# Mutating a minibinder against an HxlR family regulator

The target was an HxlR family transcriptional regulator from Agromyces.

Target sequence: MTLTADQQRAAAKDAFASYLAECPSRQVLDILGAKWTTLVLLPLSEGPQRHSQLRARVAGASQKMLTETLRLLERDGLVAREVKQVYPAHVEYSLTALGESLMPIVHHMKDWADANMAEVEWHRRAAES

Starting binder: EEKYTAWELLEYAYYNGKMPDKKYDDLLNKVPDDDDDDFTAEEVKEIFSGKGPSSEELKKVAEEILEKYKKKKKKK

Folding the sequences together gives this model.
Amino acid sequence: MTLTADQQRAAAKDAFASYLAECPSRQVLDILGAKWTTLVLLPLSEGPQRHSQLRARVAGASQKMLTETLRLLERDGLVAREVKQVYPAHVEYSLTALGESLMPIVHHMKDWADANMAEVEWHRRAAES
Amino acid sequence: EEKYTAWELLEYAYYNGKMPDKKYDDLLNKVPDDDDDDFTAEEVKEIFSGKGPSSEELKKVAEEILEKYKKKKKKK
């Protein structure tokens, strides 16, 4: 059985798309590319935080958005939730060992953004003229 | 003086008890997104001192949190 040229191109596209979808690097980029993920991870790198403390440090995040982001980070094993039975009883969030191992990448992204986003914005405005 | 939000009290009630996911989401929708810290540690202790985390008791605790929150907002 011989595939046509069109069938060969379609099969190659499907194989490449499957490779990209399962690539660990792409899966990490999906995590880091979520709007609130890196913004939540940064304050947690400084120590355990309550929900309200995180909200105060993540400008523009609603309480619902923060809750959803924390659930996703917990699902992926990057953040741990602890129900504290101390005075007064409350919930704390902290980085897991896995979450801490991701932080050098997150810090480099932040540093690049701090240094370069003004230039990116300049190019964006020039293109819109 | 450390303060706590209604959101955080509902969060503790949810993760500490057997509150169904939909009930928790419904109660959270009653708390404004611009909520400020409103509860002292003593108030939090009083709210949760009557434990026994049955579904009915948890509902009562969650509703007490919202009722106290609304009363605090009306005074100011």

All structures, and all verdicts on whether a mutation strengthened, weakened or preserved binding, were computed rather than measured.

## E2K, Y4F and L28F

With E2K, Y4F and L28F, predicted affinity fell far below that of the starting design, which remained the reference. Binder E2 had formed a salt bridge with target R50, while Y4 lay against target R50 and P88. The variant could not be placed reliably. Lysine may have repelled the arginine, but the mutations were not tested separately.

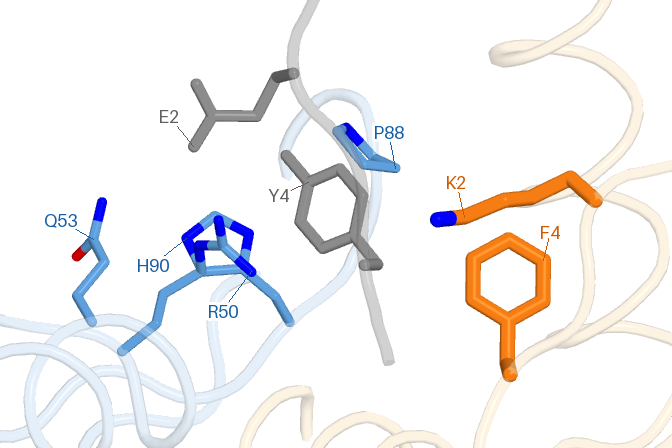
Y4F and E2K overlaid on the reference pose near target R50 and P88, with old side chains gray, new ones orange and target residues blue. Here and below, any dashes link polar atoms that lie close in one sampled model; the description keeps to bonds found in a majority of the models.

## E2W and A41K

The calculation strongly disfavored E2W with A41K, and no dependable binding mode emerged. Tryptophan could not reproduce the salt bridge to target R50, and lysine may have crowded target Y87 and P88, where the binder's small A41 had rested.

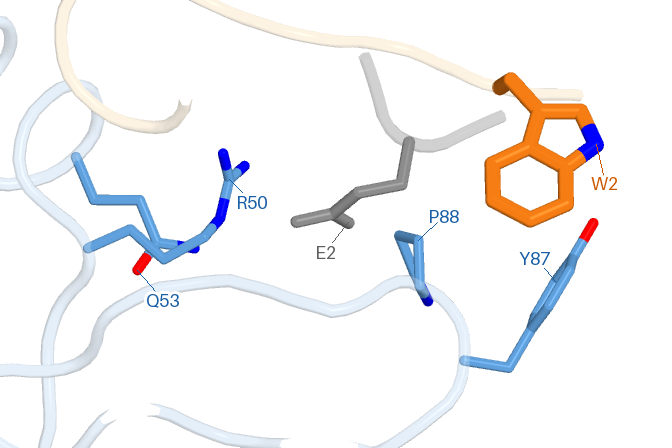
E2W overlaid on the reference pose near target R50 and Q53.

## W7V and E8D

Predicted affinity rose with W7V and E8D, and this variant became the reference. Valine gave up tryptophan's hydrogen bonds to target H51 and T67 and its contact with K64, but still nestled against H51 and Q63. Aspartate kept glutamate's salt bridge to target R50 and hydrogen bonds to S52.

Elsewhere, binder T5 met target S52, binder E11 met target H51, and binder Y14 hydrogen-bonded to target R71. The smaller side chains may together have let the first helix settle closer.

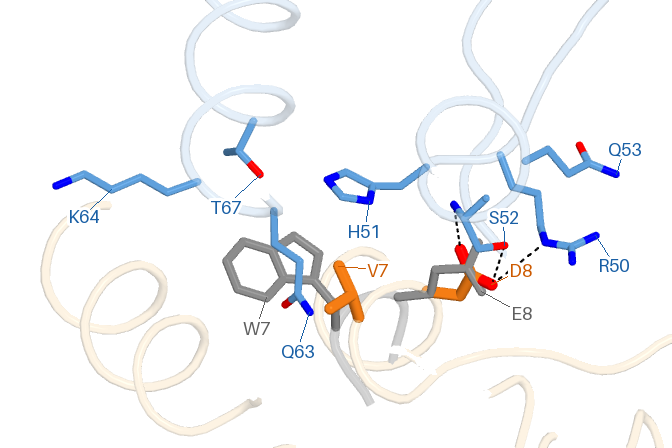
E8D and W7V beside target R50, H51, S52 and Q63.

## Y15F, N16K and N29D

Y15F, N16K and N29D were favored by the calculation and carried forward. Phenylalanine covered target R81 and V91 as tyrosine had. Lysine retained asparagine's contact with target V83 and hydrogen bond to Q85, and now also lay along Q85. Binder D29 only grazed target K64, perhaps adding some charge attraction.

Binder D21 reached target R71, while binder Y12 lost its hydrogen bond to target Q85 and binder D8 sat less snugly against target S52. No single change clearly explained the gain.

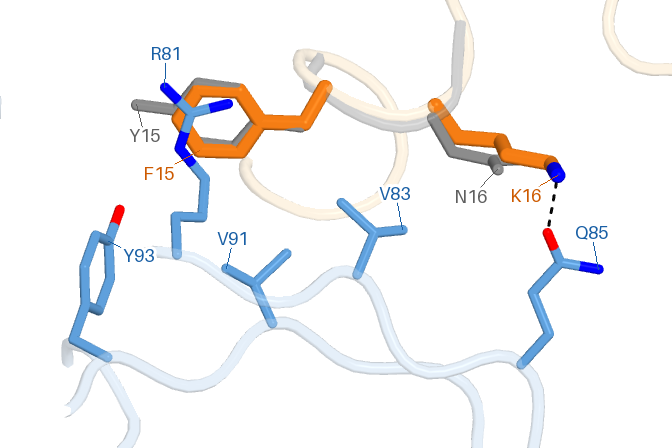
Y15F and N16K beside target R81, V83, Q85 and V91.

## Y4R, E11D and Y24R

Predicted affinity fell sharply with Y4R, E11D and Y24R, leaving no trustworthy model of the complex. Binder E11 had fitted against target H51, V91 and Y93, hydrogen-bonding to Y93, and aspartate may have been too short to do so. The new arginines also risked repulsion from target R50 and R71.

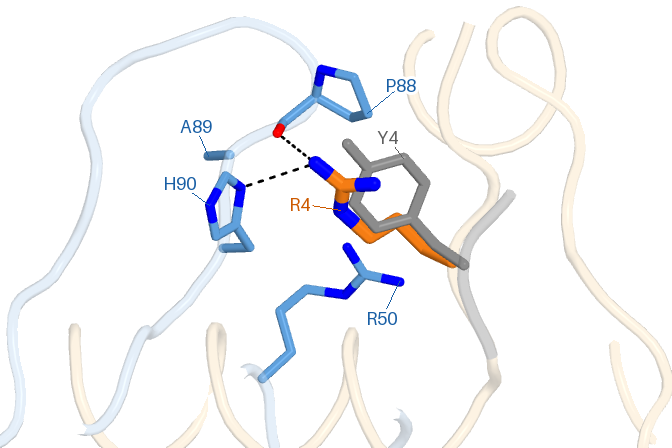
Y4R near target R50, P88 and H90.

## V7I, D8E and L28G

V7I, D8E and L28G were heavily disfavored, and the binder's placement became uncertain. Glycine removed a side chain that had leaned on target Q63 and T67, and may have loosened the second helix. Isoleucine added bulk near target H51. Glutamate at binder position 8 was a less obvious culprit, having engaged target R50 and S52 in the starting design.

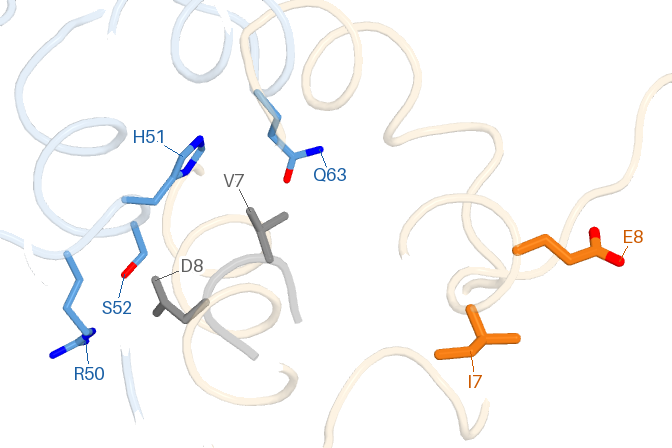
D8E and V7I overlaid on the reference pose near target R50, H51, S52 and Q63.

## D33N and F48M

D33N with F48M lowered predicted affinity. Asparagine stayed against target S62 and the backbone of Q63, but lost the hydrogen bond to the Q63 side chain, and the salt bridge with target R55 gave way to a backbone hydrogen bond. Methionine lost phenylalanine's faint contact with target A89, and hydrogen bonds to target Q85 and Y87 disappeared elsewhere. The missing charge plausibly contributed.

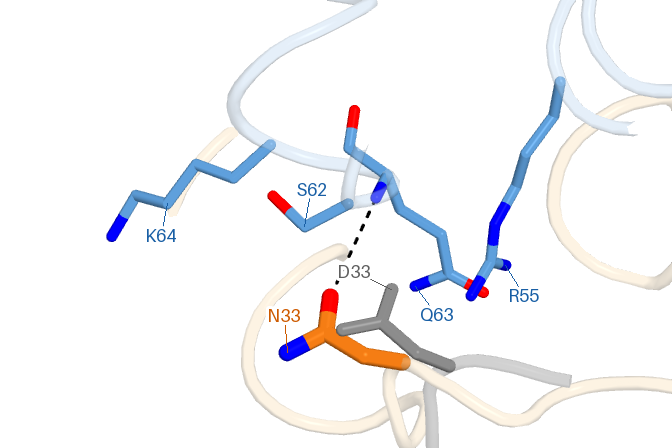
D33N beside target R55, S62 and Q63.

## E11Q, Y14L and F15Y

The calculation disfavored E11Q, Y14L and F15Y. Glutamine preserved glutamate's contacts, and tyrosine added a hydrogen bond to target R81, but leucine lost the one from binder Y14 to target R71. That loss, or the charge removed at binder position 11, may have outweighed the gains, which included a salt bridge from binder D21 to target R71.

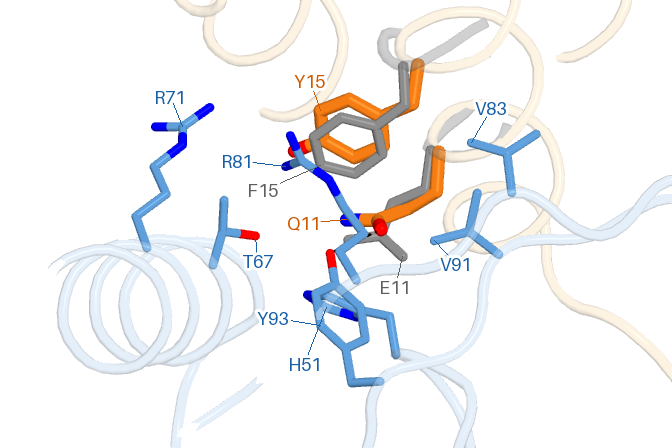
E11Q and F15Y among target H51, R81, V91 and Y93.

## F15V and K16Q

Predicted affinity held about level with F15V and K16Q, so the reference was kept. Valine maintained contact with target R81 and V91 and added V83, suggesting that this patch did not require a ring. Glutamine lost lysine's hydrogen bond to target Q85, while binder D21 gained a salt bridge to target R71. These effects may have cancelled.

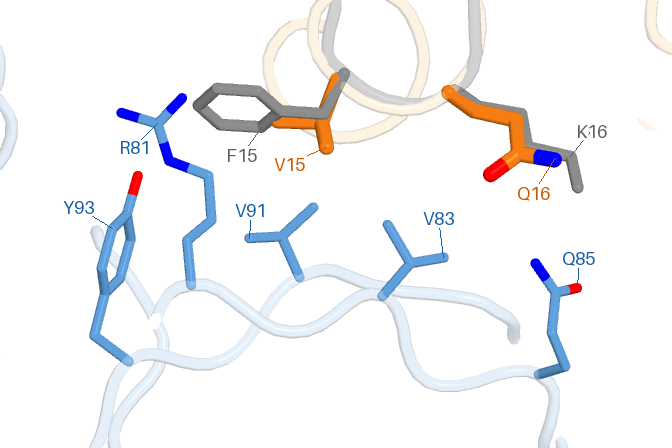
F15V and K16Q beside target R81, V83, Q85 and V91.

## Y12E and D34T

With Y12E and D34T, predicted affinity fell. Binder Y12 had spread across target V83, Q85, A89, H90 and V91, whereas glutamate reached only A89. Binder position 34 merely brushed target R55 before and after, so the lost aromatic surface seemed the likelier cause.

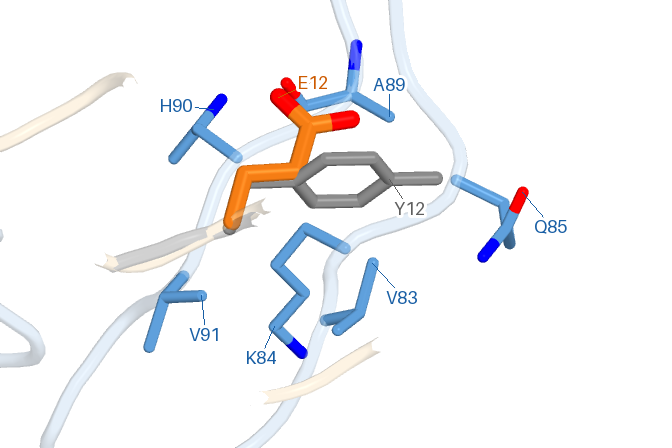
Y12E facing target V83, Q85, A89, H90 and V91.

## T5S and D37P

The calculation favored T5S with D37P, and both entered the reference. Serine touched target S52 more lightly than threonine had, and proline only skimmed it. However, binder D8 regained its close fit against target S52, and binder E2 gained a hydrogen bond to target Q53. The mutated residues' own contacts explained little, though proline may have steadied its loop.

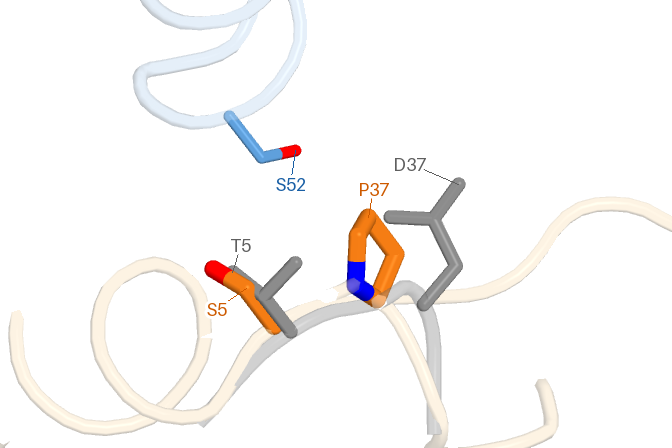
T5S and D37P near target S52.

## E11W and Y24E

E11W and Y24E brought a steep fall in predicted affinity, with no reliable bound arrangement. Tryptophan was probably too bulky for glutamate's place among target H51, V91 and Y93. Binder Y24 had made only marginal contact with target T67 and R71, although replacing it could have affected the binder's fold.

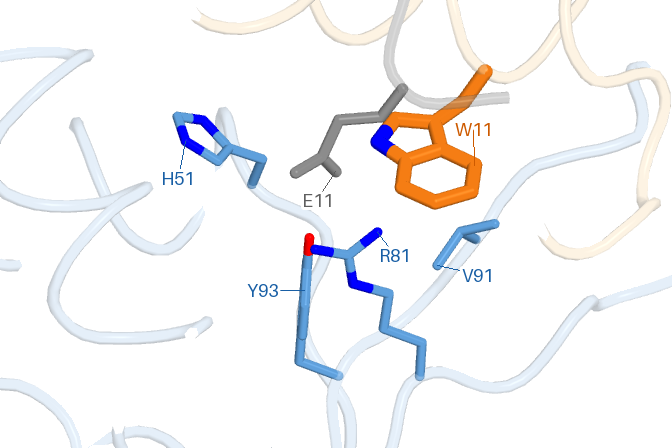
E11W beside target H51, V91 and Y93.

## Y24L, V31P and D33N

The variant carrying Y24L, V31P and D33N was strongly disfavored, and its position on the target was unresolved. Binder V31 and D33 had used their backbones to hydrogen-bond to target Q63 and R55, respectively. Proline may have distorted this loop, but its effect could not be separated from the loss of the binder's D33 charge or Y24 ring.

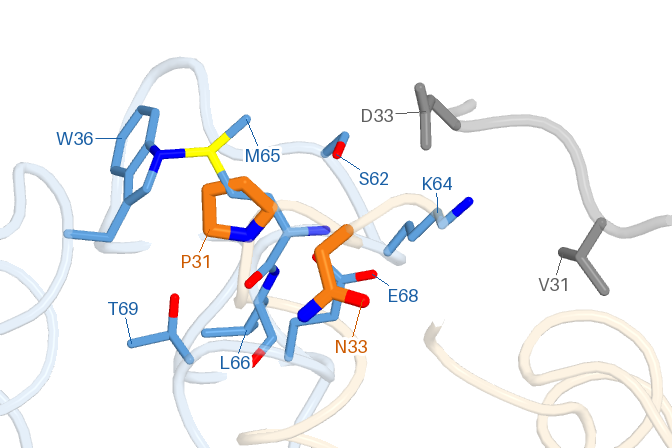
D33N and V31P overlaid on the reference pose, with target S62, K64 and M65.

## F15M, P32I and A41S

Predicted affinity fell a long way with F15M, P32I and A41S. Methionine kept phenylalanine's contacts with target R81, V83 and V91. Isoleucine, however, lost proline's backbone hydrogen bond to target Q63, and serine retained target P88 but lost Y87. Hydrogen bonds to target R71 and Q85 also vanished, suggesting a broader shift of the binder.

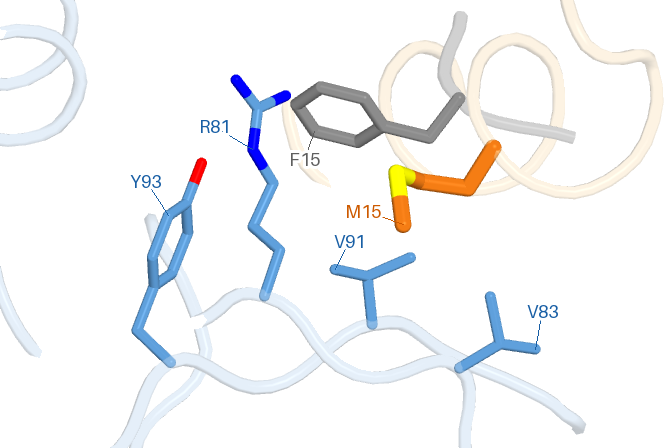
F15M against target R81, V83 and V91.

## E11W and V31H

E11W with V31H was disfavored by a wide margin and yielded no credible complex. This again suggested that tryptophan fitted poorly beside target H51 and Y93, although histidine could also have disturbed the backbone hydrogen bond from binder position 31 to target Q63.

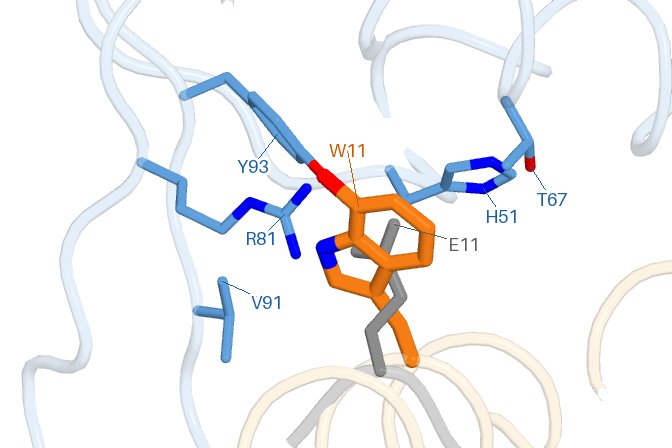
E11W among target H51, T67, V91 and Y93.

## E2D and E42I

E2D and E42I reduced predicted affinity. The shorter aspartate kept the salt bridge to target R50, but no longer lay along that residue or hydrogen-bonded to target Q53. Isoleucine lost glutamate's hydrogen bond to target Y87. New backbone hydrogen bonds elsewhere apparently did not offset these losses and others at target R71 and Q85.

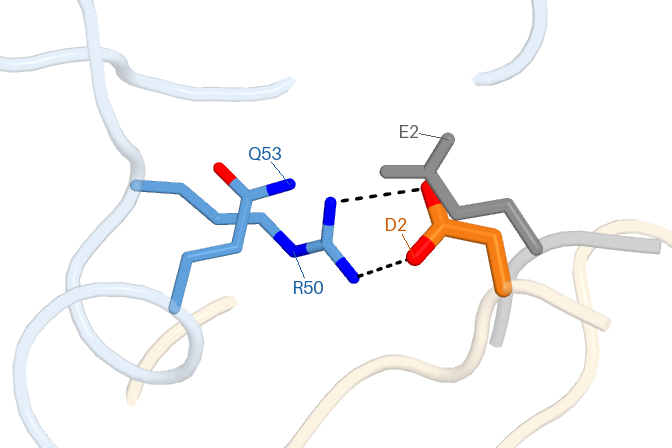
E2D beside target R50 and Q53.

## The resulting design

The best design combined T5S, W7V, E8D, Y15F, N16K, N29D and D37P. Its predicted affinity was far above that of the start, and its interface was modelled with confidence.

Final sequence: EEKYSAVDLLEYAYFKGKMPDKKYDDLLDKVPDDDDPDFTAEEVKEIFSGKGPSSEELKKVAEEILEKYKKKKKKK

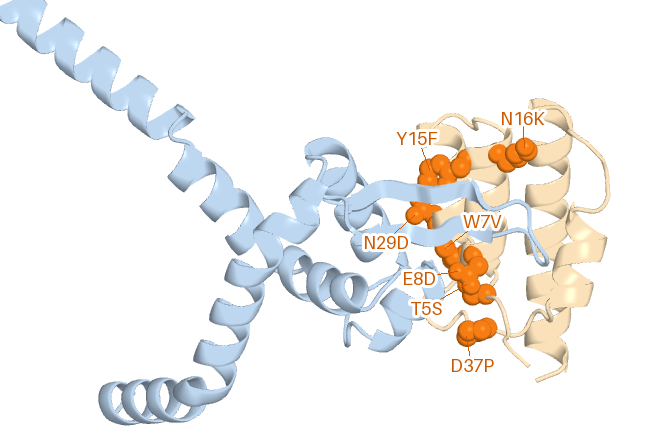
The final complex, with the target pale blue, the binder pale orange and side chains differing from the start as orange spheres.

## What this target wanted from a binder

The predictions favored an interface built around the binder's first helix. Acidic residues at binder positions 2 and 8 paired with target R50, a compact valine at 7 met target H51 and Q63, and glutamate at 11 reached target Y93. An aromatic residue at binder position 12 and a hydrophobic one at 15 covered the surface around target V83 and V91. Binder Y14 and K16 supplied hydrogen bonds to target R71 and Q85.

Beyond that helix, the favored design kept binder L28 against target Q63 and T67, and binder loop 31–33, with its aspartate, beside target R55 and Q63. The binder's small A41 and polar E42 met target Y87.

Disfavored variants brought positive charge near target R50, resized or neutralized binder E11, removed the tyrosine at binder position 12 or 14, or altered the binder's 31–33 loop. Because every variant combined mutations, these were patterns to avoid rather than isolated effects.